The target is a DinB family protein from Actinomycetota.

Target sequence: MTLSNDCEACGFVDEAVTMDDAVVALRGFGRRYRAPLTRFLPGEDGDVVLRERPAPGVWSALEYAAHVGEVFRWYDEWVRRSLEEDDPVIDAPTPDEAAEEGRYNEGDPGAVADAIAAHAEVLAATFEGVAAEHWQRCHIRRGQRRSVLFTARRAVHEGNHHLLDIGRGMRAVRLRARGTGS

Starting minibinder sequence: MSEREEKLEYGLDLAENRAYEYGEVNQKHLSKLLKKLKPDLEKFMDENDYDEDSVYEFVDEFVEEYFE

A model of the two together, with the target as the first chain:
């Protein structure tokens, strides 16, 4: 078995992502996330589409989006610490804990879209400013050493993957709404 | 960025979101759809008084037909 960070579900190819690719991708997520958060089909209740969870144990579209915005903010903090400290240990909540504590499903969709754009830009600028000899500096998260380059690739994967989660979840919610209202 | 460029990008982003509703579509499939969509959307925008609603409707219909 190879140790691959690739994702067949979303088509992500980890080793294909350079640091420059990551910077470009991060600067595109604000636009890509704003569309599903702010635009709905004619006659559609946007609150239902965004906030209804498609199944037990599956986040709503809004929760996935808020998570992405927070991931970009977290990664910026962790990367900057790794540039100032040797192997800092990160003690942060799990994604589910953060979503519950932050009440992600009660957020404003426009504000979430703005946060994604802002946090992605800050993170992109951080990565853009890291000299190549420092790309192998690490932080420790849950016993795993994660380099700056690994974190950049992970950020791109998170952003790409959760757009897929959002689209598939919205489909399930929209189908349920049509069955209820037809 | 011009208004036209902004609406074109908006349409392509909508297409991505709509395409992901078709469960077996991912990043690998999206490029092919967008290559076909972009020139048709550009032609629509050149021939019509476009706004966000008309771009949305064009893209929605295009994606639905693409996966028909």
């Amino acid at each position: 078995m190879t140790l691959s960070n690739d994702c067949e579900a979303c088509g992500f190819v980890d080793e294909a992502v350079t640091m420059d690719d990551a910077v470009v991708a991060l600067r595109g997520f604000g636009r890509r996330y704003r569309a599903p958060l702010t635009r709905f089909l004619p006659g559609e209740d946007g609150d239902v589409v965004l906030r209804e969870r498609p199944a037990p144990g599956v986040w709503s579209a809004l929760e996935y989006a808020a998570h992405v915005g927070e991931v970009f903010r977290w990664y910026d903090e962790w990367v900057r610490r790794s540039l100032e400290e040797d192997d800092p240990v990160i003690d942060a909540p799990t994604p589910d804990e953060a979503a519950e504590e932050g009440r992600y499903n009660e957020g404003d969709p426009g504000a979430v879209a703005d946060a994604i754009a802002a946090h992605a830009e800050v993170l992109a600028a951080t990565f853009e400013g890291v000299a190549a000899e420092h790309w192998q500096r690490c932080h420790i998260r849950r016993g795993q050493r994660r380099s700056v380059l690994f974190t950049a690739r992970r950020a791109v994967h998170e952003g790409n993957h959760h757009l897929l989660d959002i689209g598939r979840g919205m489909r399930a919610v929209r189908l349920r709404a049509r069955g209820t209202g037809s | 960025m011009s208004e036209r460029e902004e609406k074109l990008e908006y349409g392509l982003d909508l297409a991505e979101n709509r395409a992901y509703e078709y469960g077996e579509v991912n990043q690998k499939h999206l490029s092919k759809l967008l290559k076909k969509l972009k020139p048709d959307l550009e032609k629509f925008m050149d021939e019509n008084d476009y706004d966000e609603d008309s771009v949305y409707e064009f893209v929605d219909e295009f994606v639905e037909e693409y996966f028909e």

All structures and binding effects described here are predicted by computation, and none has been measured.

Candidate 1 makes the replacement E16K in the binder's first helix, where Glu16 forms a salt bridge with target Arg32. Once E16K is introduced, the design becomes a weaker predicted binder. The variant cannot be placed reliably on the target, but a likely cause is repulsion between the lysine and that arginine. The starting design remains the parent sequence, the best so far and the basis for further replacements.

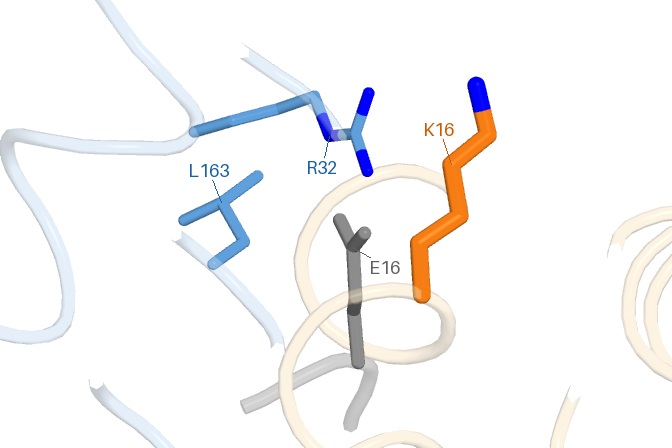
E16K near target Arg32 and Leu163, with the old side chain gray, the new one orange and target residues blue. Each close-up shows one of several predicted models, with close polar atoms joined by dashes; the text follows the consensus of the predictions, so the two can differ.

Candidate 2 combines E16S and E21W. Binder Glu16 pairs with target Arg32, while binder Glu21 lies against target Arg171, shares a backbone hydrogen bond with it and pairs with target Arg174. The combination weakens predicted binding and leaves the bound arrangement uncertain. Removing two acids from an arginine-rich contact may be costly, though neither replacement can be blamed individually.

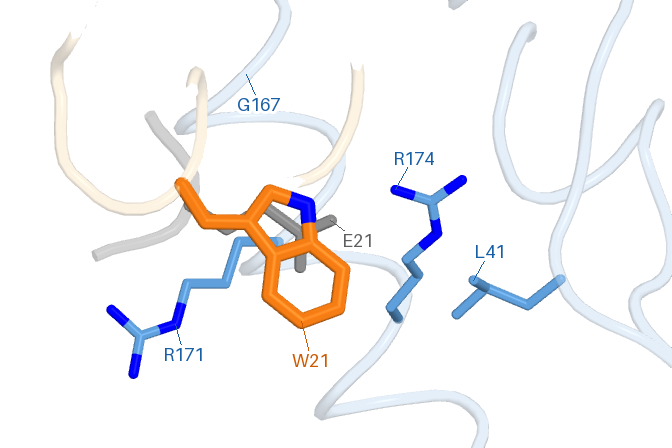
E21W with target Leu41, Gly167, Arg171 and Arg174.

Candidate 3 carries V25A and D60T. The binder's loop residue Val25 grazes target Leu164 and Arg168, and its third-helix Asp60 just reaches target Leu41. Taken together, the replacements appear to disfavor modelled binding strongly. No dependable complex emerges, and such light contacts do not explain so large a loss.

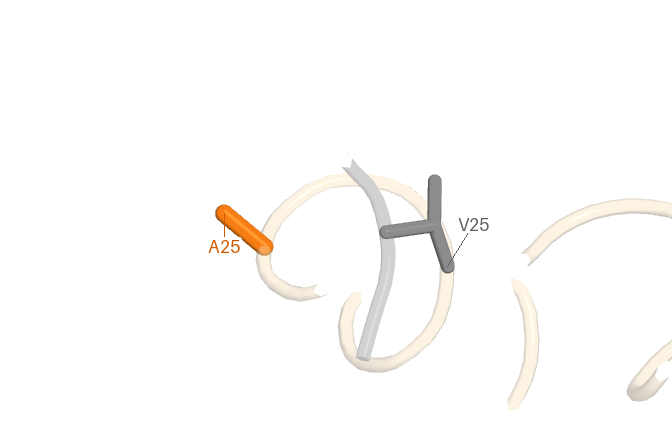
V25A, with the variant overlaid on the parent's pose.

Candidate 4 pairs Y20S with N26K. In the binder, first-helix Tyr20 rests on target Leu163 and Leu164, and loop residue Asn26 meets target Cys10. The predicted verdict on this pair: worse. The new contacts are unresolved; lost packing on the leucines, an extra positive charge, or both could be responsible.

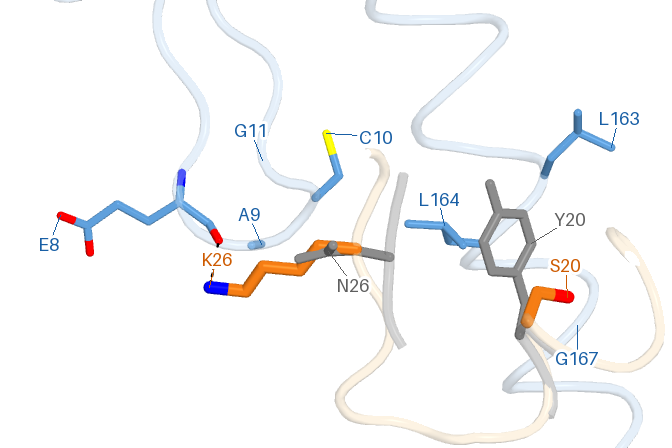
Y20S and N26K, with target residues including Cys10, Leu163 and Leu164.

Candidate 5, Y20Q, changes only the tyrosine covering those two target leucines. As far as predicted binding goes, Y20Q is detrimental. Although there is no trustworthy pose to inspect, polar glutamine probably makes a poor substitute for a broad aromatic ring on this hydrophobic patch.

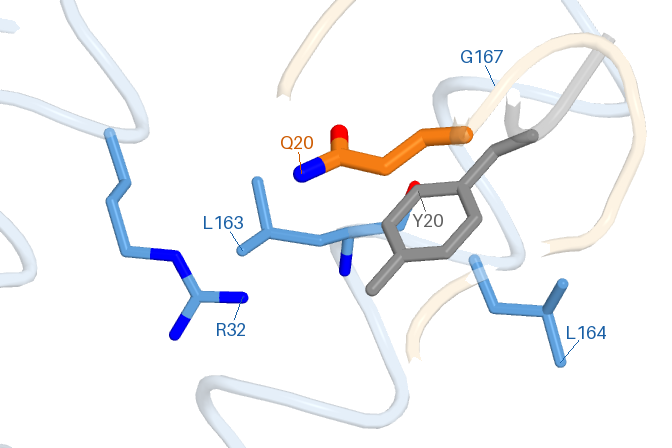
Y20Q with target Arg32, Leu163, Leu164 and Gly167.

Candidate 6 introduces N17V and D53M. The binder's first-helix Asn17 touches target Pro36, and its third-helix Asp53 forms a salt bridge with target Arg39. On evaluation, this candidate is predicted to bind far more strongly than the parent sequence, and it takes over that role.

Binder Val17 now sits against target Ala35 and Pro36, and binder Met53 against target Pro42. Elsewhere, binder Tyr20 gains target Pro36, binder Val25 gains target Leu163, and target Arg31 switches its salt bridge from binder Asp13 to Glu16. Nonpolar side chains plausibly suit the alanine and prolines better, but the credit belongs to the pair.

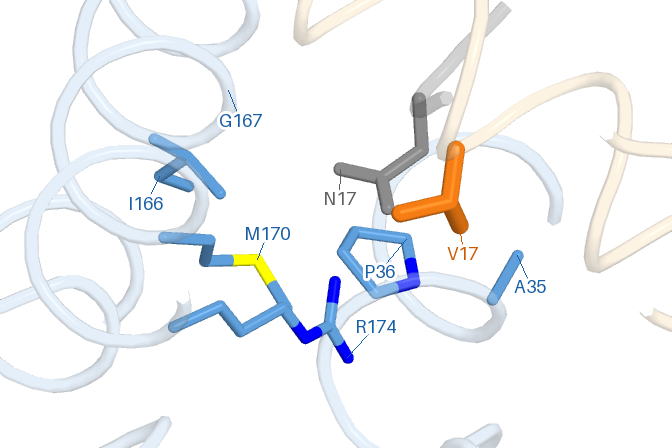
N17V, with target residues including Ala35, Pro36 and Met170.

Candidate 7 makes Y66E near the end of the binder's third helix, where Tyr66 has no lasting contact with the target. With Y66E introduced, the design becomes a tighter predicted binder and the new parent sequence. Binder Glu66 makes no lasting contact either, but binder Glu9 gains a salt bridge with target Arg39. Extra negative charge may complement the basic site from a distance, though no direct contact explains the gain.

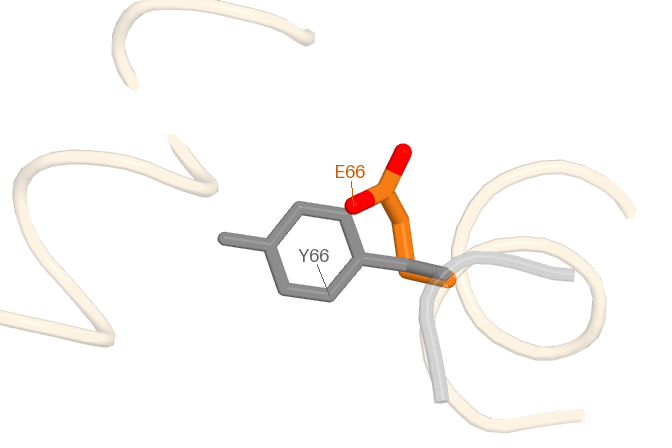
Y66E, with no target residue near enough to draw.

Candidate 8 is Y20E. In the parent sequence, Tyr20 now contacts target Pro36 and Leu163 and hydrogen-bonds to the backbone of target Arg32. Y20E greatly weakens computed binding, and no convincing pose is found. As with glutamine, losing the ring is the likely problem, perhaps compounded by placing a charge against nonpolar surface.

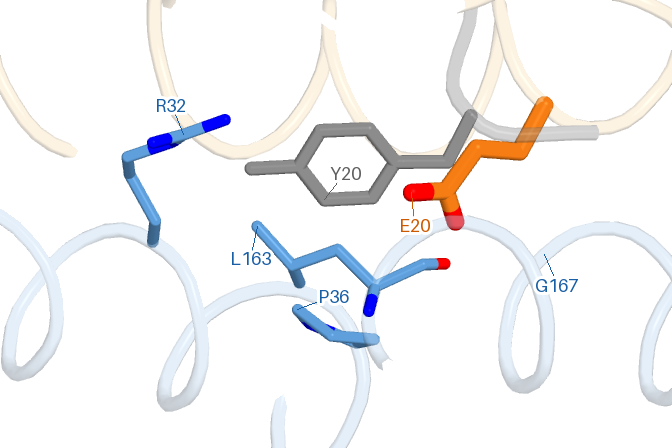
Y20E with target Arg32, Pro36, Leu163 and Gly167.

Candidate 9, R18D, reverses the charge of the binder's first-helix Arg18, which lies near the similarly charged target Arg171. Taken on its own, R18D appears to disfavor predicted binding strongly. The variant's placement is uncertain, and the contacts do not explain the result, since simple charge matching would suggest a gain.

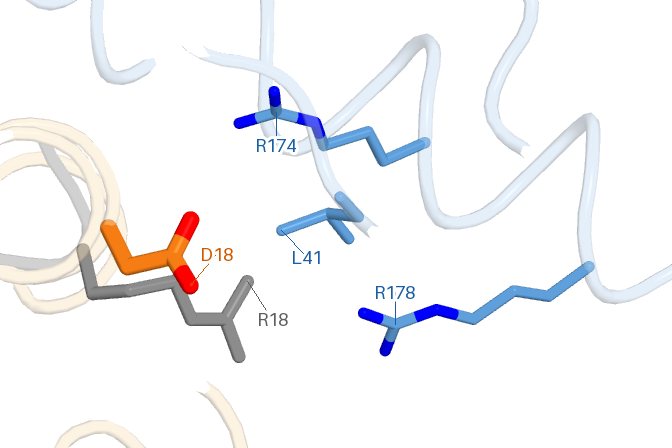
R18D overlaid on the parent's pose, with target Leu41, Arg174 and Arg178.

Candidate 10 makes K7G in the binder's first helix, where Lys7 has no consistent target partner. The computed call on K7G: worse. Glycine has no partner either, and binder Arg18 now lies near target Arg174 instead of Arg171. Glycine's flexibility may destabilize the helix that carries most of the interface.

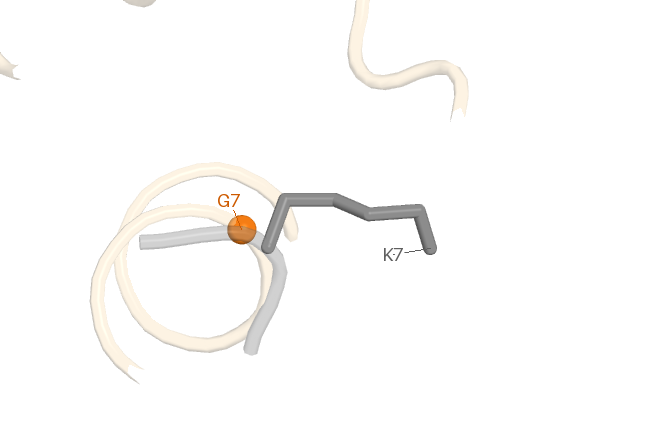
K7G, with no target residue within drawing range.

Candidate 11 combines E9I and R18F. Binder Glu9 pairs with target Arg39, and binder Arg18 sits near target Arg171. For modelled binding, the combination is highly detrimental, and no clear bound arrangement results. The loss could stem from either replacement, although it echoes the earlier removal of binder Arg18.

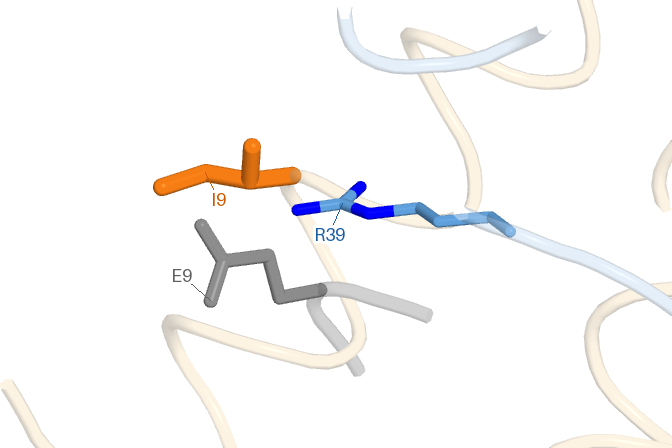
E9I with target Arg39.

Candidate 12 carries Y10R and E16R. The binder's first-helix Tyr10 leans on target Arg39 and hydrogen-bonds to the backbone of target Phe40, while binder Glu16 bridges target Arg31 and Arg32. When evaluated, this candidate is expected to bind far more weakly than the parent sequence. Its contacts cannot be assigned reliably. Both arginines would face positive charges, so repulsion is plausible, alongside loss of the tyrosine's contacts.

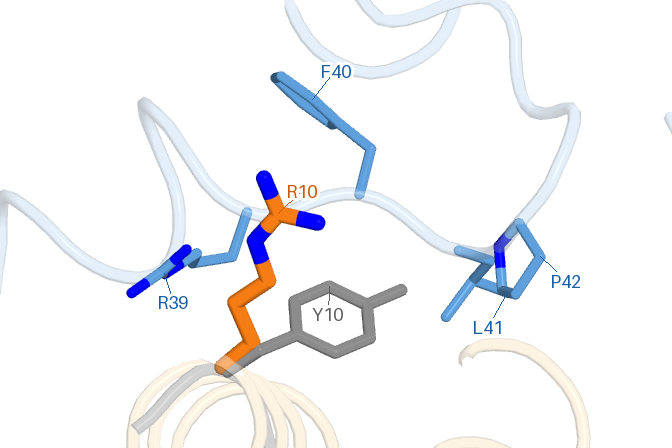
Y10R overlaid on the parent's pose, with target Arg39, Phe40, Leu41 and Pro42.

Candidate 13, V17Q, replaces the binder valine that nestles against target Ala35 and Pro36. Once V17Q is in place, the design becomes a much weaker predicted binder. Glutamine keeps only the proline contact. Binder Glu9 and Asp13 lose contacts with target Arg39, and binder Tyr10 loses its hydrogen bond to target Phe40, although binder Asp13 gains target Arg31 and binder Tyr20 gains target Leu164. The longer, polar side chain probably fits poorly and shifts the helix.

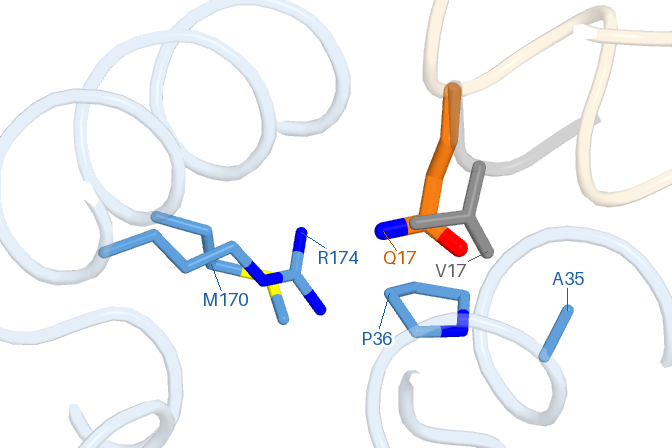
V17Q with target Ala35, Pro36, Met170 and Arg174.

Candidate 14 makes L14I in the binder's first helix, where Leu14 lies along target Arg39. L14I leaves predicted binding essentially unchanged and is not kept. Isoleucine preserves the contact, while binder Arg18 trades proximity to target Arg171 for Arg174. Either hydrophobic isomer seems adequate here.

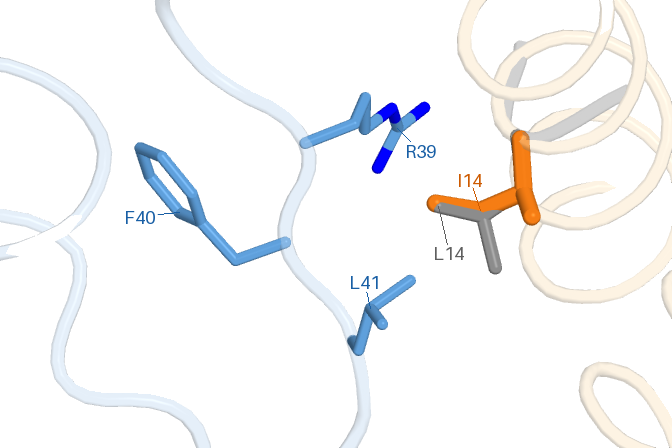
L14I with target Arg39, Phe40 and Leu41.

Candidate 15 is Y22N, at the end of the binder's first helix, where Tyr22 only brushes target Arg171. By itself, Y22N appears roughly neutral for computed binding, so the parent sequence stands. Asparagine makes the same glancing contact, and binder Arg18 is no longer close to target Arg171. This ring probably contributes little to the interface.

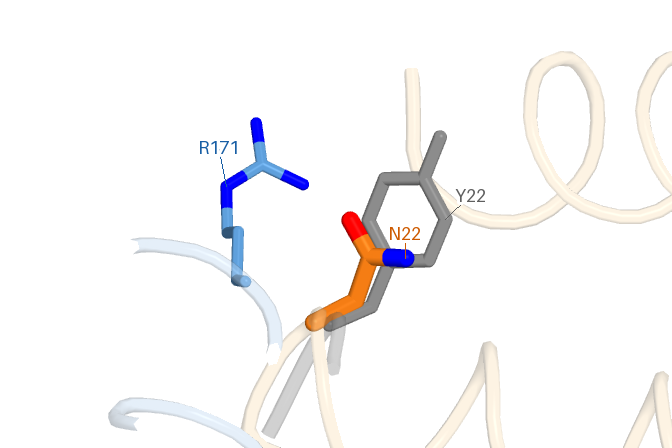
Y22N with target Arg171.

Candidate 16, E16L, replaces the binder glutamate that forms salt bridges with target Arg31 and Arg32. The predicted call on E16L: better, and it is carried forward. Binder Leu16 fits against target Arg31 and Ala35. Binder Asp13 recovers its salt bridge with target Arg31, and binder Tyr20 adds packing against target Arg32. Meanwhile, binder Glu9 loses its bridge to target Arg39, and binder Arg18 is no longer near target Arg171. Leucine likely exploits the alanine and the arginine's hydrocarbon stem, which suggests that E16K suffers more from its positive charge than from the missing acid.

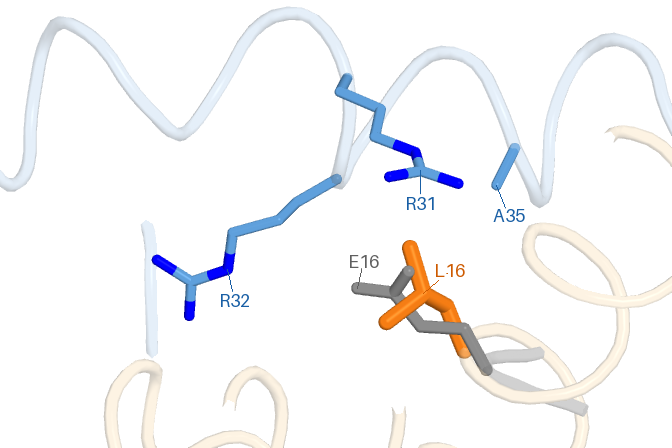
E16L with target Arg31, Arg32 and Ala35.

The best design overall carries E16L, N17V, D53M and Y66E. Its interface is modelled with confidence, and it is predicted to bind far better than the starting design.

Final sequence: MSEREEKLEYGLDLALVRAYEYGEVNQKHLSKLLKKLKPDLEKFMDENDYDEMSVYEFVDEFVEEEFE

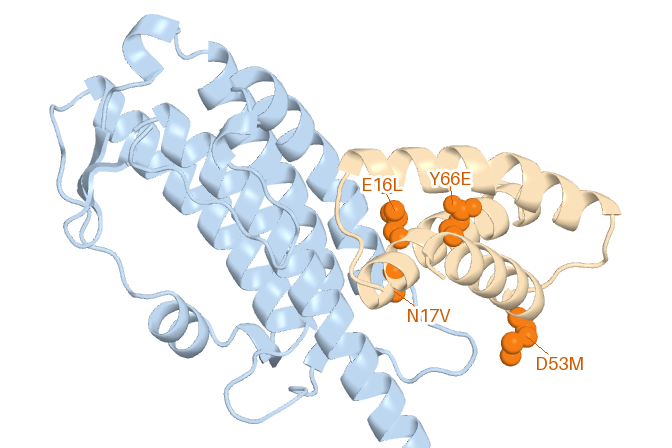
The whole final complex, with the target pale blue, the binder pale orange and side chains that differ from the start as orange spheres.

Against this target, the predictions favor nonpolar packing flanked by acids. The binder's first helix carries most of the interface: leucine at 16 against target Arg31 and Ala35, a compact hydrophobe at 17 against target Ala35 and Pro36, and tyrosine at 20 across target Arg32, Pro36 and Leu163. On either side, binder Asp13 pairs with target Arg31 and Arg39, and binder Glu21 with target Arg174.

Binder Tyr10, Met53 and Tyr56 supply large side chains to the target loop from Arg39 to Pro42. Binder Val25 covers target Asn160, Leu163 and Leu164, and binder Gln27 hydrogen-bonds to target Arg32. These residues and the two acids are never varied singly, so their preferences are less certain. Away from the interface, glutamate is favored over tyrosine at binder position 66.

The predictions argue against giving the binder a positive charge at 16, glutamine at 17, a polar nonaromatic residue at 20 or glycine at 7. They also favor keeping binder Arg18, for reasons its contacts do not reveal.